The target was a MxaD family protein from Alphaproteobacteria.

Target sequence: MAQVSRSVALRAAPEAVWSVIGGFQALPGWHPAVESSYREDIDGVEHRRLGLKGGGEIVERSLGGDAHSYGYAIVSGPLPVADYVSTLTVAPAGSGSVVVWTSAFTPAAEGAEAVIAGVYEAGLAALAARF

Starting nanobody, numbered sequentially along the chain: DVQLVESGGGLVQPGGSLRLSCAASGFTFSLSIVGWFRQAPGKEREFIGAIALAFGLSFYAVSVKGRFTISRDNSKNTLYLQMNSLRPEDTAVYYCAALVLDYSRNKHFSYWGQGTLVTVSS

Predicted starting complex, target first:
């Protein structure tokens, strides 16, 4: 079982950051690798079908959330992981915020941790440029 | 039959540059994750970087970030590793690797080349 965690400090208040990233279908609006997100309800549970800029697709299941966090699992997609669960969190940090993106998974190939970390770093860097 | 064949290794002086190639066949190159690893004598294999082609993203290990660049030519099914500002600690056998996903089964298959030796020495 592997874990990956990445974070970024932002000057904006948590509520301002969450308004951009907190929607389960919000990824296309902030993550540079995500082109589209469609809601699907499967067995009464919200899912997101993500279209990726390189042509791939990820389906993810919501694990629920609270005011400034949510969890999700990967149902299918090109990432080299199994049993993947993750959380995205915005917390106060001084007068601004920290965004924390954390996961646990079984690597399905050598280098899987680096691939997951790269996806997080790309998204968090885009937030740093925006806020 | 999946094949990955590395080429372009050799002897280079510190501070120099070298470009490795990885010719790929037997799978859909544009739908895979492809990348480079290296193994120095007596050490564990080290991840260098990858292109996740389905995402349009490239990733690099901290040890090579800013010095190495991965690129591709889809018309030739070829992955490249451009290595700049080479150091003696970059001496290793360099391996091309591909992770090929069967989307219908959500199952990954890993394939490896036989490696090409890079020696950085004055």
């Amino acid at each position: 079982m592997a874990q990956v965690s990445r974070s970024v400090a932002l000057r904006a208040a948590p509520e301002a950051v969450w308004s951009v990233i907190g929607g389960f279908q919000a990824l296309p609006g902030w993550h540079p690798a995500v082109e589209s997100s469609y809601r699907e309800d499967i067995d009464g549970v919200e899912h997101r079908r993500l279209g990726l800029k390189g042509g791939g697709e990820i389906v993810e299941r919501s694990l629920g959330g609270d005011a400034h966090s949510y969890g999700y699992a990967i149902v299918s997609g090109p990432l080299p992981v199994a049993d993947y669960v993750s959380t995205l969190t915005v917390a106060p940090a001084g007068s601004g915020s920290v965004v924390v993106w954390t996961s646990a998974f079984t690597p399905a190939a050598e280098g899987a941790e680096a691939v997951i970390a790269g996806v997080y770093e790309a998204g968090l860097a885009a937030l740093a440029a925006r806020f | 039959d999946v094949q990955l064949v590395e080429s372009g290794g050799g002897l280079v002086q510190p501070g120099g540059s070298l470009r490795l190639s990885c010719a790929a066949s037997g799978f859909t190159f544009s739908l895979s994750i492809v990348g480079w690893f290296r193994q120095a004598p007596g050490k564990e294999r080290e991840f260098i970087g990858a292109i996740a082609l389905a995402f349009g993203l490239s990733f690099y290990a901290v040890s090579v970030k800013g010095r190495f660049t991965i690129s591709r030519d889809n018309s030739k099914n070829t992955l490249y590793l451009q290595m700049n500002s080479l150091r003696p600690e970059d001496t290793a056998v360099y391996y091309c690797a591909a992770l090929v996903l069967d989307y219908s089964r959500n199952k990954h298959f890993s394939y490896w080349g036989q490696g090409t030796l890079v020696t950085v020495s004055s």

The structures and binding effects described here were all predicted by computation, and none was measured.

## Mutant 1: H108→Q

With H108→Q introduced, the predicted verdict was impaired binding relative to the template, meaning the best design so far, at this point the starting nanobody. H108, in CDR3, had hydrogen-bonded to the backbone of target L79. Glutamine can also donate a hydrogen bond, but the mutant could not be placed reliably on the target, so the cause stayed unclear.

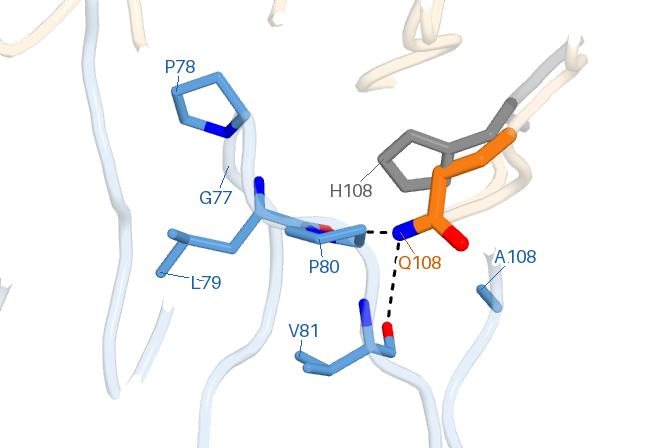
H108→Q beside target G77 to V81, with the old side chain in gray, the new one in orange and target residues in blue. Throughout, dashed lines are the polar contacts of just the one model drawn; the description keeps to bonds found in a majority of the models.

## Mutant 2: S110→Y

Once S110→Y was in the sequence, predicted affinity was lower. This CDR3 serine had only grazed target A109, and the mutant gave no dependable binding geometry. An aromatic ring may have been too bulky beside that target loop.

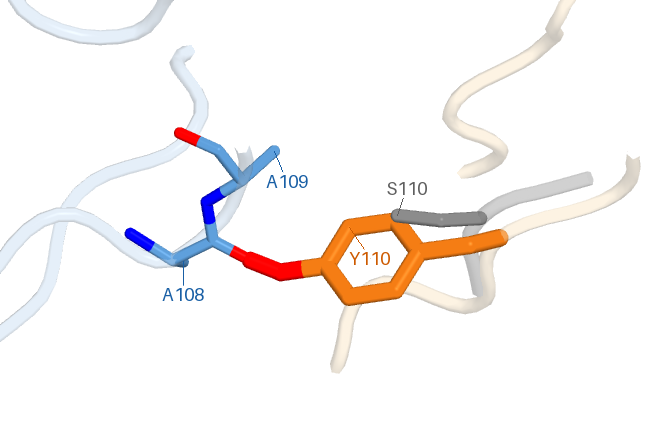
S110→Y next to target A108 and A109.

## Mutant 3: A54→D

Under the A54→D variant, the modelled interaction was disfavoured. Binder A54, in CDR2, had made backbone-to-backbone hydrogen bonds with target G54 and G55 and rested against target P78. No convincing complex emerged, but a carboxylate so close to the target's backbone would plausibly shed water without finding a compensating partner.

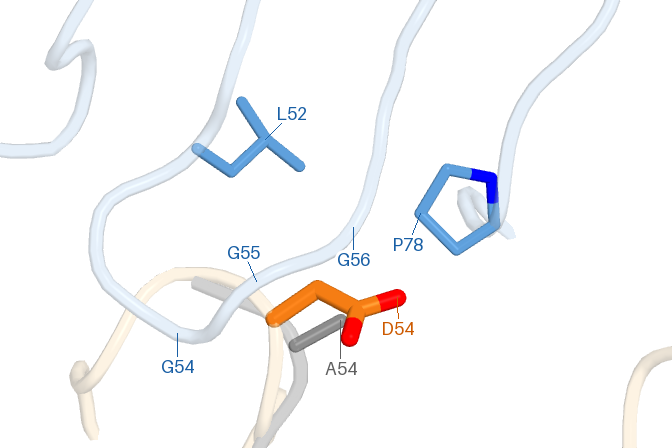
A54→D with target G54, G55 and P78.

## Mutant 4: L101→E

Introducing L101→E was predicted to impair binding. The CDR3 leucine had lain against target P78, whereas the glutamate mutant had no trustworthy placement. A charged group was probably a poor match for the nonpolar proline ring.

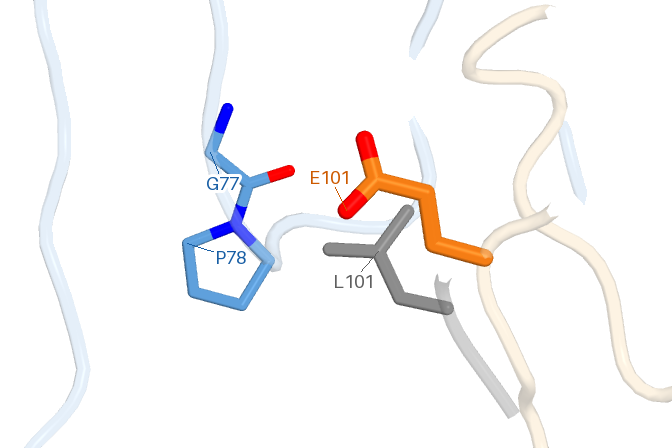
L101→E laid onto the template's pose, near target G77 and P78.

## Mutant 5: L53→V + F55→D

With L53→V + F55→D in CDR2, computed affinity fell. Binder L53 had hardly reached target G54, but F55 had sat in a hydrophobic patch formed by target A33, L52, I58, P78, L79 and V119. Putting a charge there seemed the likelier problem, although the edits came together and the mutant's bound arrangement was uncertain.

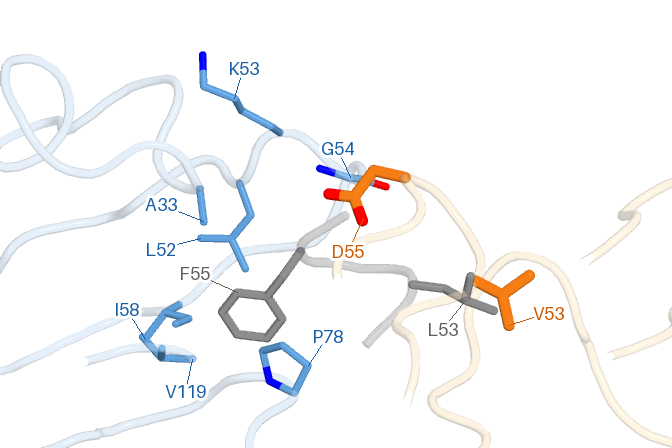
L53→V + F55→D laid onto the template's pose, with target A33, L52, G54, I58, P78 and V119.

## Mutant 6: F55→V

Under F55→V, interaction with the target was predicted to be disfavoured. Valine kept the position nonpolar, yet no well-defined complex resulted. It may have been too short for the patch that the phenyl ring had spanned, from target L52 to V119.

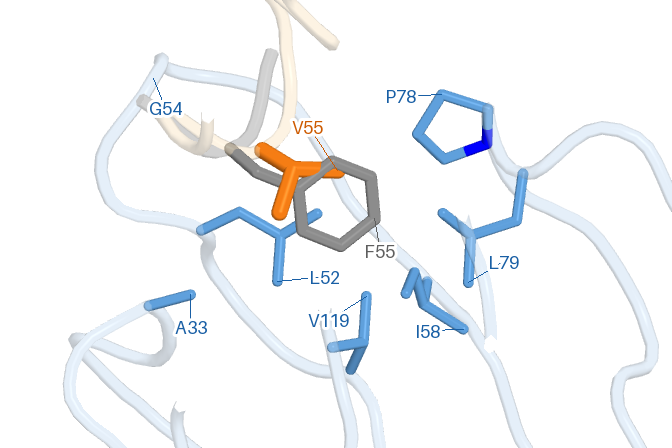
F55→V among target A33, L52, I58, P78, L79 and V119.

## Mutant 7: L53→G

With L53→G introduced, the predicted verdict was improved binding, and this mutant became the template. Like the leucine, the glycine only brushed target G54, but L31 in the binder's CDR1 gained a contact with target G55. The benefit was probably indirect, with glycine allowing the binder's loops to settle differently.

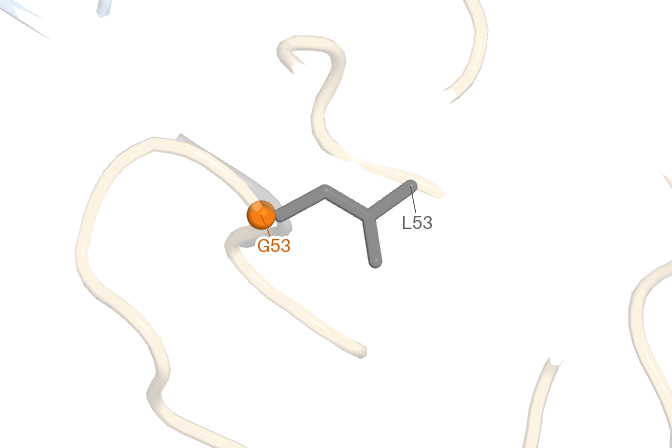
L53→G, with no target residue near enough to be drawn.

## Mutant 8: L101→Y

Once L101→Y was in the sequence, predicted affinity was much higher, and the edit was carried forward. In the template, the leucine had leaned on target G77. Tyrosine covered both G77 and P78 and hydrogen-bonded to the G77 backbone. A flat ring with a polar tip seemed well suited to a glycine-proline stretch, where the main chain is accessible.

Its CDR3 neighbours changed too. Y103 gained packing and a backbone hydrogen bond at target E57, while H108 traded a bond to the backbone of target P78 for one to G77. In CDR2, A54 lost its contact with target P78.

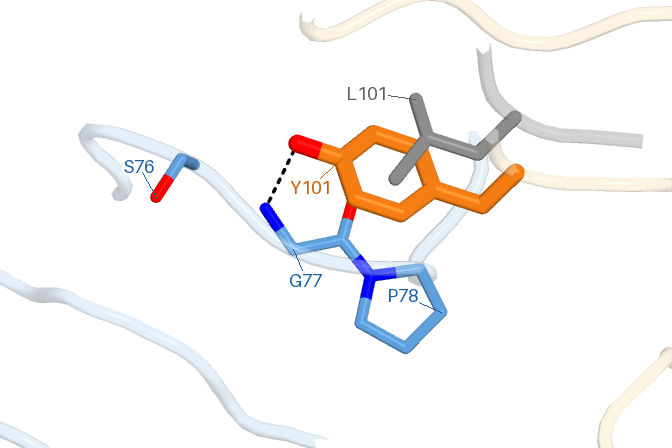
L101→Y alongside target S76, G77 and P78.

## Mutant 9: F55→Y

Under the F55→Y variant, the modelled interaction was strongly disfavoured. The edit added only a hydroxyl, yet the binder could no longer be positioned with confidence. The phenylalanine had been surrounded by nonpolar target side chains, which presumably offered that hydroxyl neither room nor a hydrogen-bond partner.

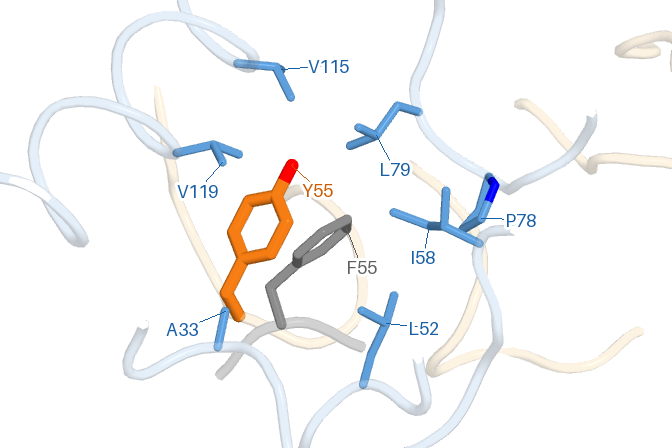
F55→Y among target A33, L52, I58, L79 and V119.

## Mutant 10: A54→W

Introducing A54→W was predicted to impair binding severely. Tryptophan kept the backbone bond to target G54 and reached target L52, P78 and L79. Binder I33 also picked up target P80, and H108 bonded to the target's P78 backbone. However, binder F55 lost target P78, and binder L57 lost target A33 and V119. The indole appeared to make its contacts by displacing its CDR2 neighbours.

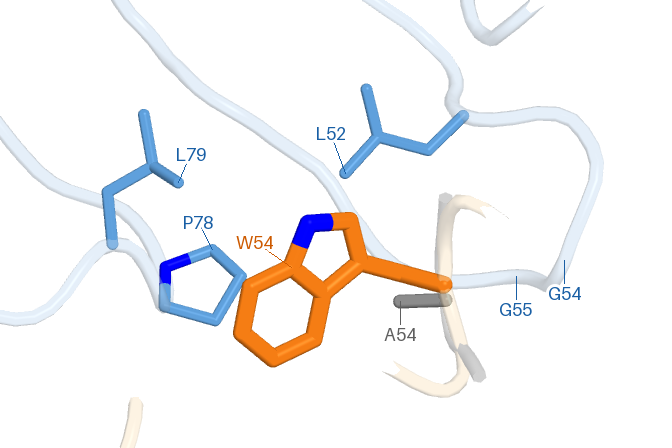
A54→W with target L52, G54, P78 and L79.

## Mutant 11: L99→V + S110→Q

With L99→V + S110→Q in CDR3, computed affinity rose, and both edits entered the template. V99 held on to target A109 but gave up P80, which binder I33 now contacted. Where serine had scarcely met the target, Q110 lay against target A109 and E110 and hydrogen-bonded to the E110 backbone. A flexible amide may have fitted where tyrosine had not, but neither edit was tested alone, so the gain belonged to the pair.

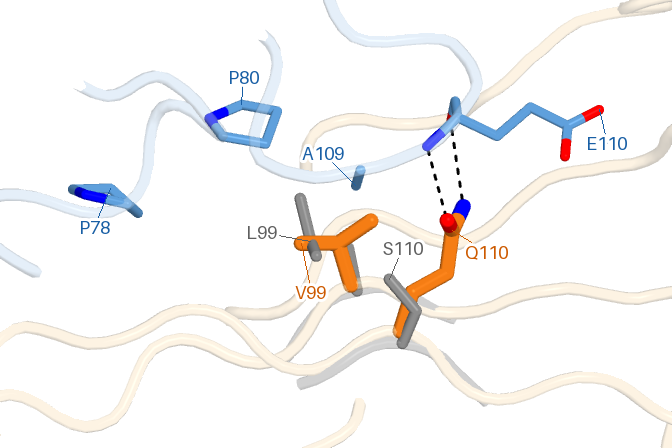
L99→V + S110→Q near target P80, A109 and E110.

## Mutant 12: F55→I

Under F55→I, the predicted interaction was essentially unaffected, and the template kept phenylalanine. Of the ring's target partners, isoleucine retained only L79. Packing was also lost between binder I33 and target V115, and between binder Y103 and target E57. In return, binder A54 gained backbone bonds to target G55 and G56 and a contact with P78, which may have compensated. Valine had been tested on an earlier template, so isoleucine's extra carbon was not necessarily what separated them.

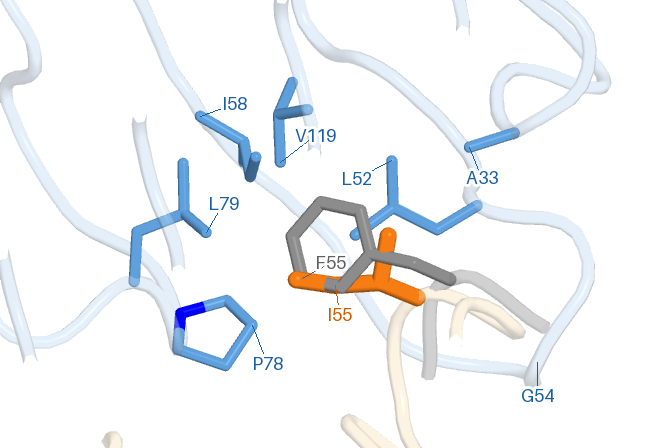
F55→I among target L52, I58, P78, L79 and V119.

## Mutant 13: H108→V

With H108→V introduced, the computed verdict was no real change in binding, and histidine stayed. It had bonded to the backbone of target G77 and L79 and touched P78, L79, P80 and A108. Valine kept only the P80 and A108 contacts, and binder Y103 let go of target E57. The contacts did not explain why these losses cost so little, but the histidine's hydrogen bonds seemed dispensable in this template.

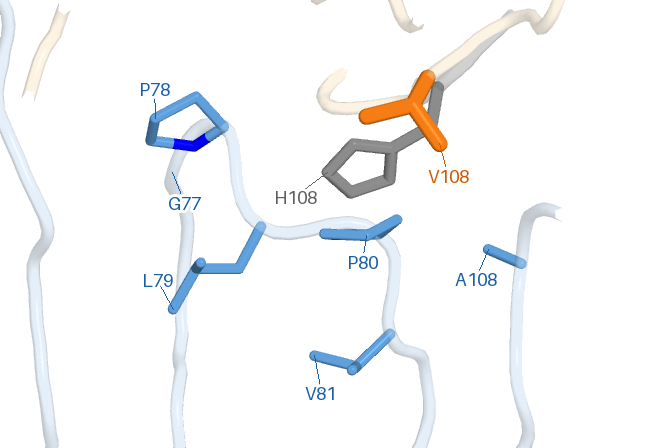
H108→V beside target G77 to V81 and A108.

## Mutant 14: A54→G + Y101→L

Once A54→G + Y101→L were in the sequence, predicted affinity was much lower. The new glycine extended the binder's backbone pairing from target G54 to G55 and G56. Leucine still touched target G77 but lost the tyrosine's hydrogen bond and P78 contact. Binder Y103 released target E57, and binder H108 lost target A108 while gaining a bond to the P78 backbone. Given mutant 8, removing the tyrosine was the likely cause, and the glycine's own effect remained unknown.

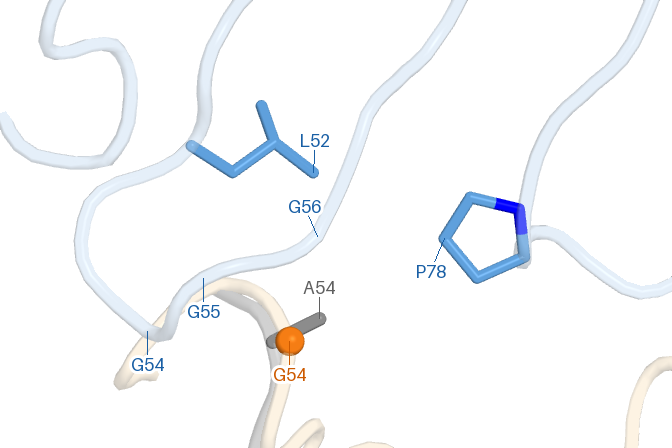
The A54→G edit with target L52, G54, G55, G56 and P78.

## Mutant 15: F59→L

Under the F59→L variant, the modelled interaction was about the same, and the template was retained. Both side chains at this CDR2 position lay against V115 and G118 on a target helix, suggesting that this surface needed nonpolar cover but not necessarily a ring.

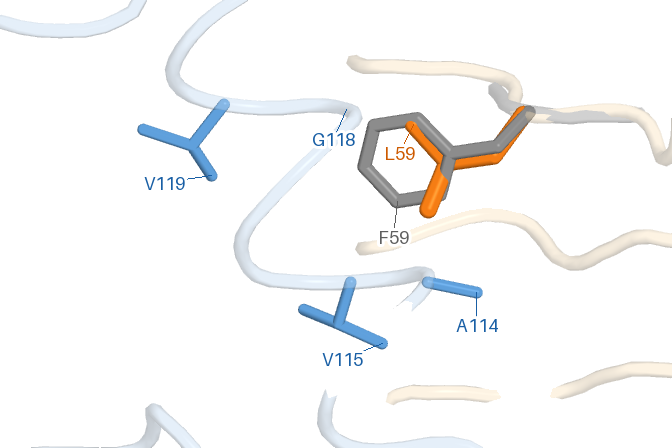
F59→L against target A114, V115, G118 and V119.

## The final design and the target's preferences

The best design carried L53→G + L99→V + L101→Y + S110→Q and was predicted to bind far better than the starting nanobody.

Final sequence: DVQLVESGGGLVQPGGSLRLSCAASGFTFSLSIVGWFRQAPGKEREFIGAIAGAFGLSFYAVSVKGRFTISRDNSKNTLYLQMNSLRPEDTAVYYCAAVVYDYSRNKHFQYWGQGTLVTVSS

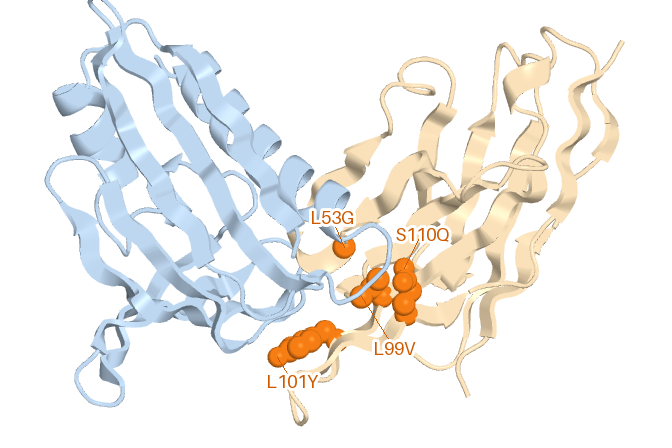
The whole final complex, with the target in pale blue, the binder in pale orange and the side chains that differ from the start as orange spheres.

The predictions favoured a CDR3 that followed the backbone of the target's loops. The clearest preference was for tyrosine at binder position 101, over target G77 and P78. Binder V99 and Q110 were favoured as a pair beside target A109 and E110, while position 108 accepted histidine or valine.

In CDR2, they favoured glycine at 53, a small residue such as alanine at 54, and phenylalanine or isoleucine at 55, facing the target's hydrophobic patch. Phenylalanine or leucine served at 59. Binder I33 and L57 added nonpolar contacts, and framework F37, R45 and W112 gathered around target E110, with R45 forming a salt bridge, though none of these was varied.

The predictions argued against acidic residues at binder positions 54, 101 and probably 55, and against tryptophan at 54 or tyrosine at 55. On the starting template, they also disfavoured valine at 55, glutamine at 108 and tyrosine at 110.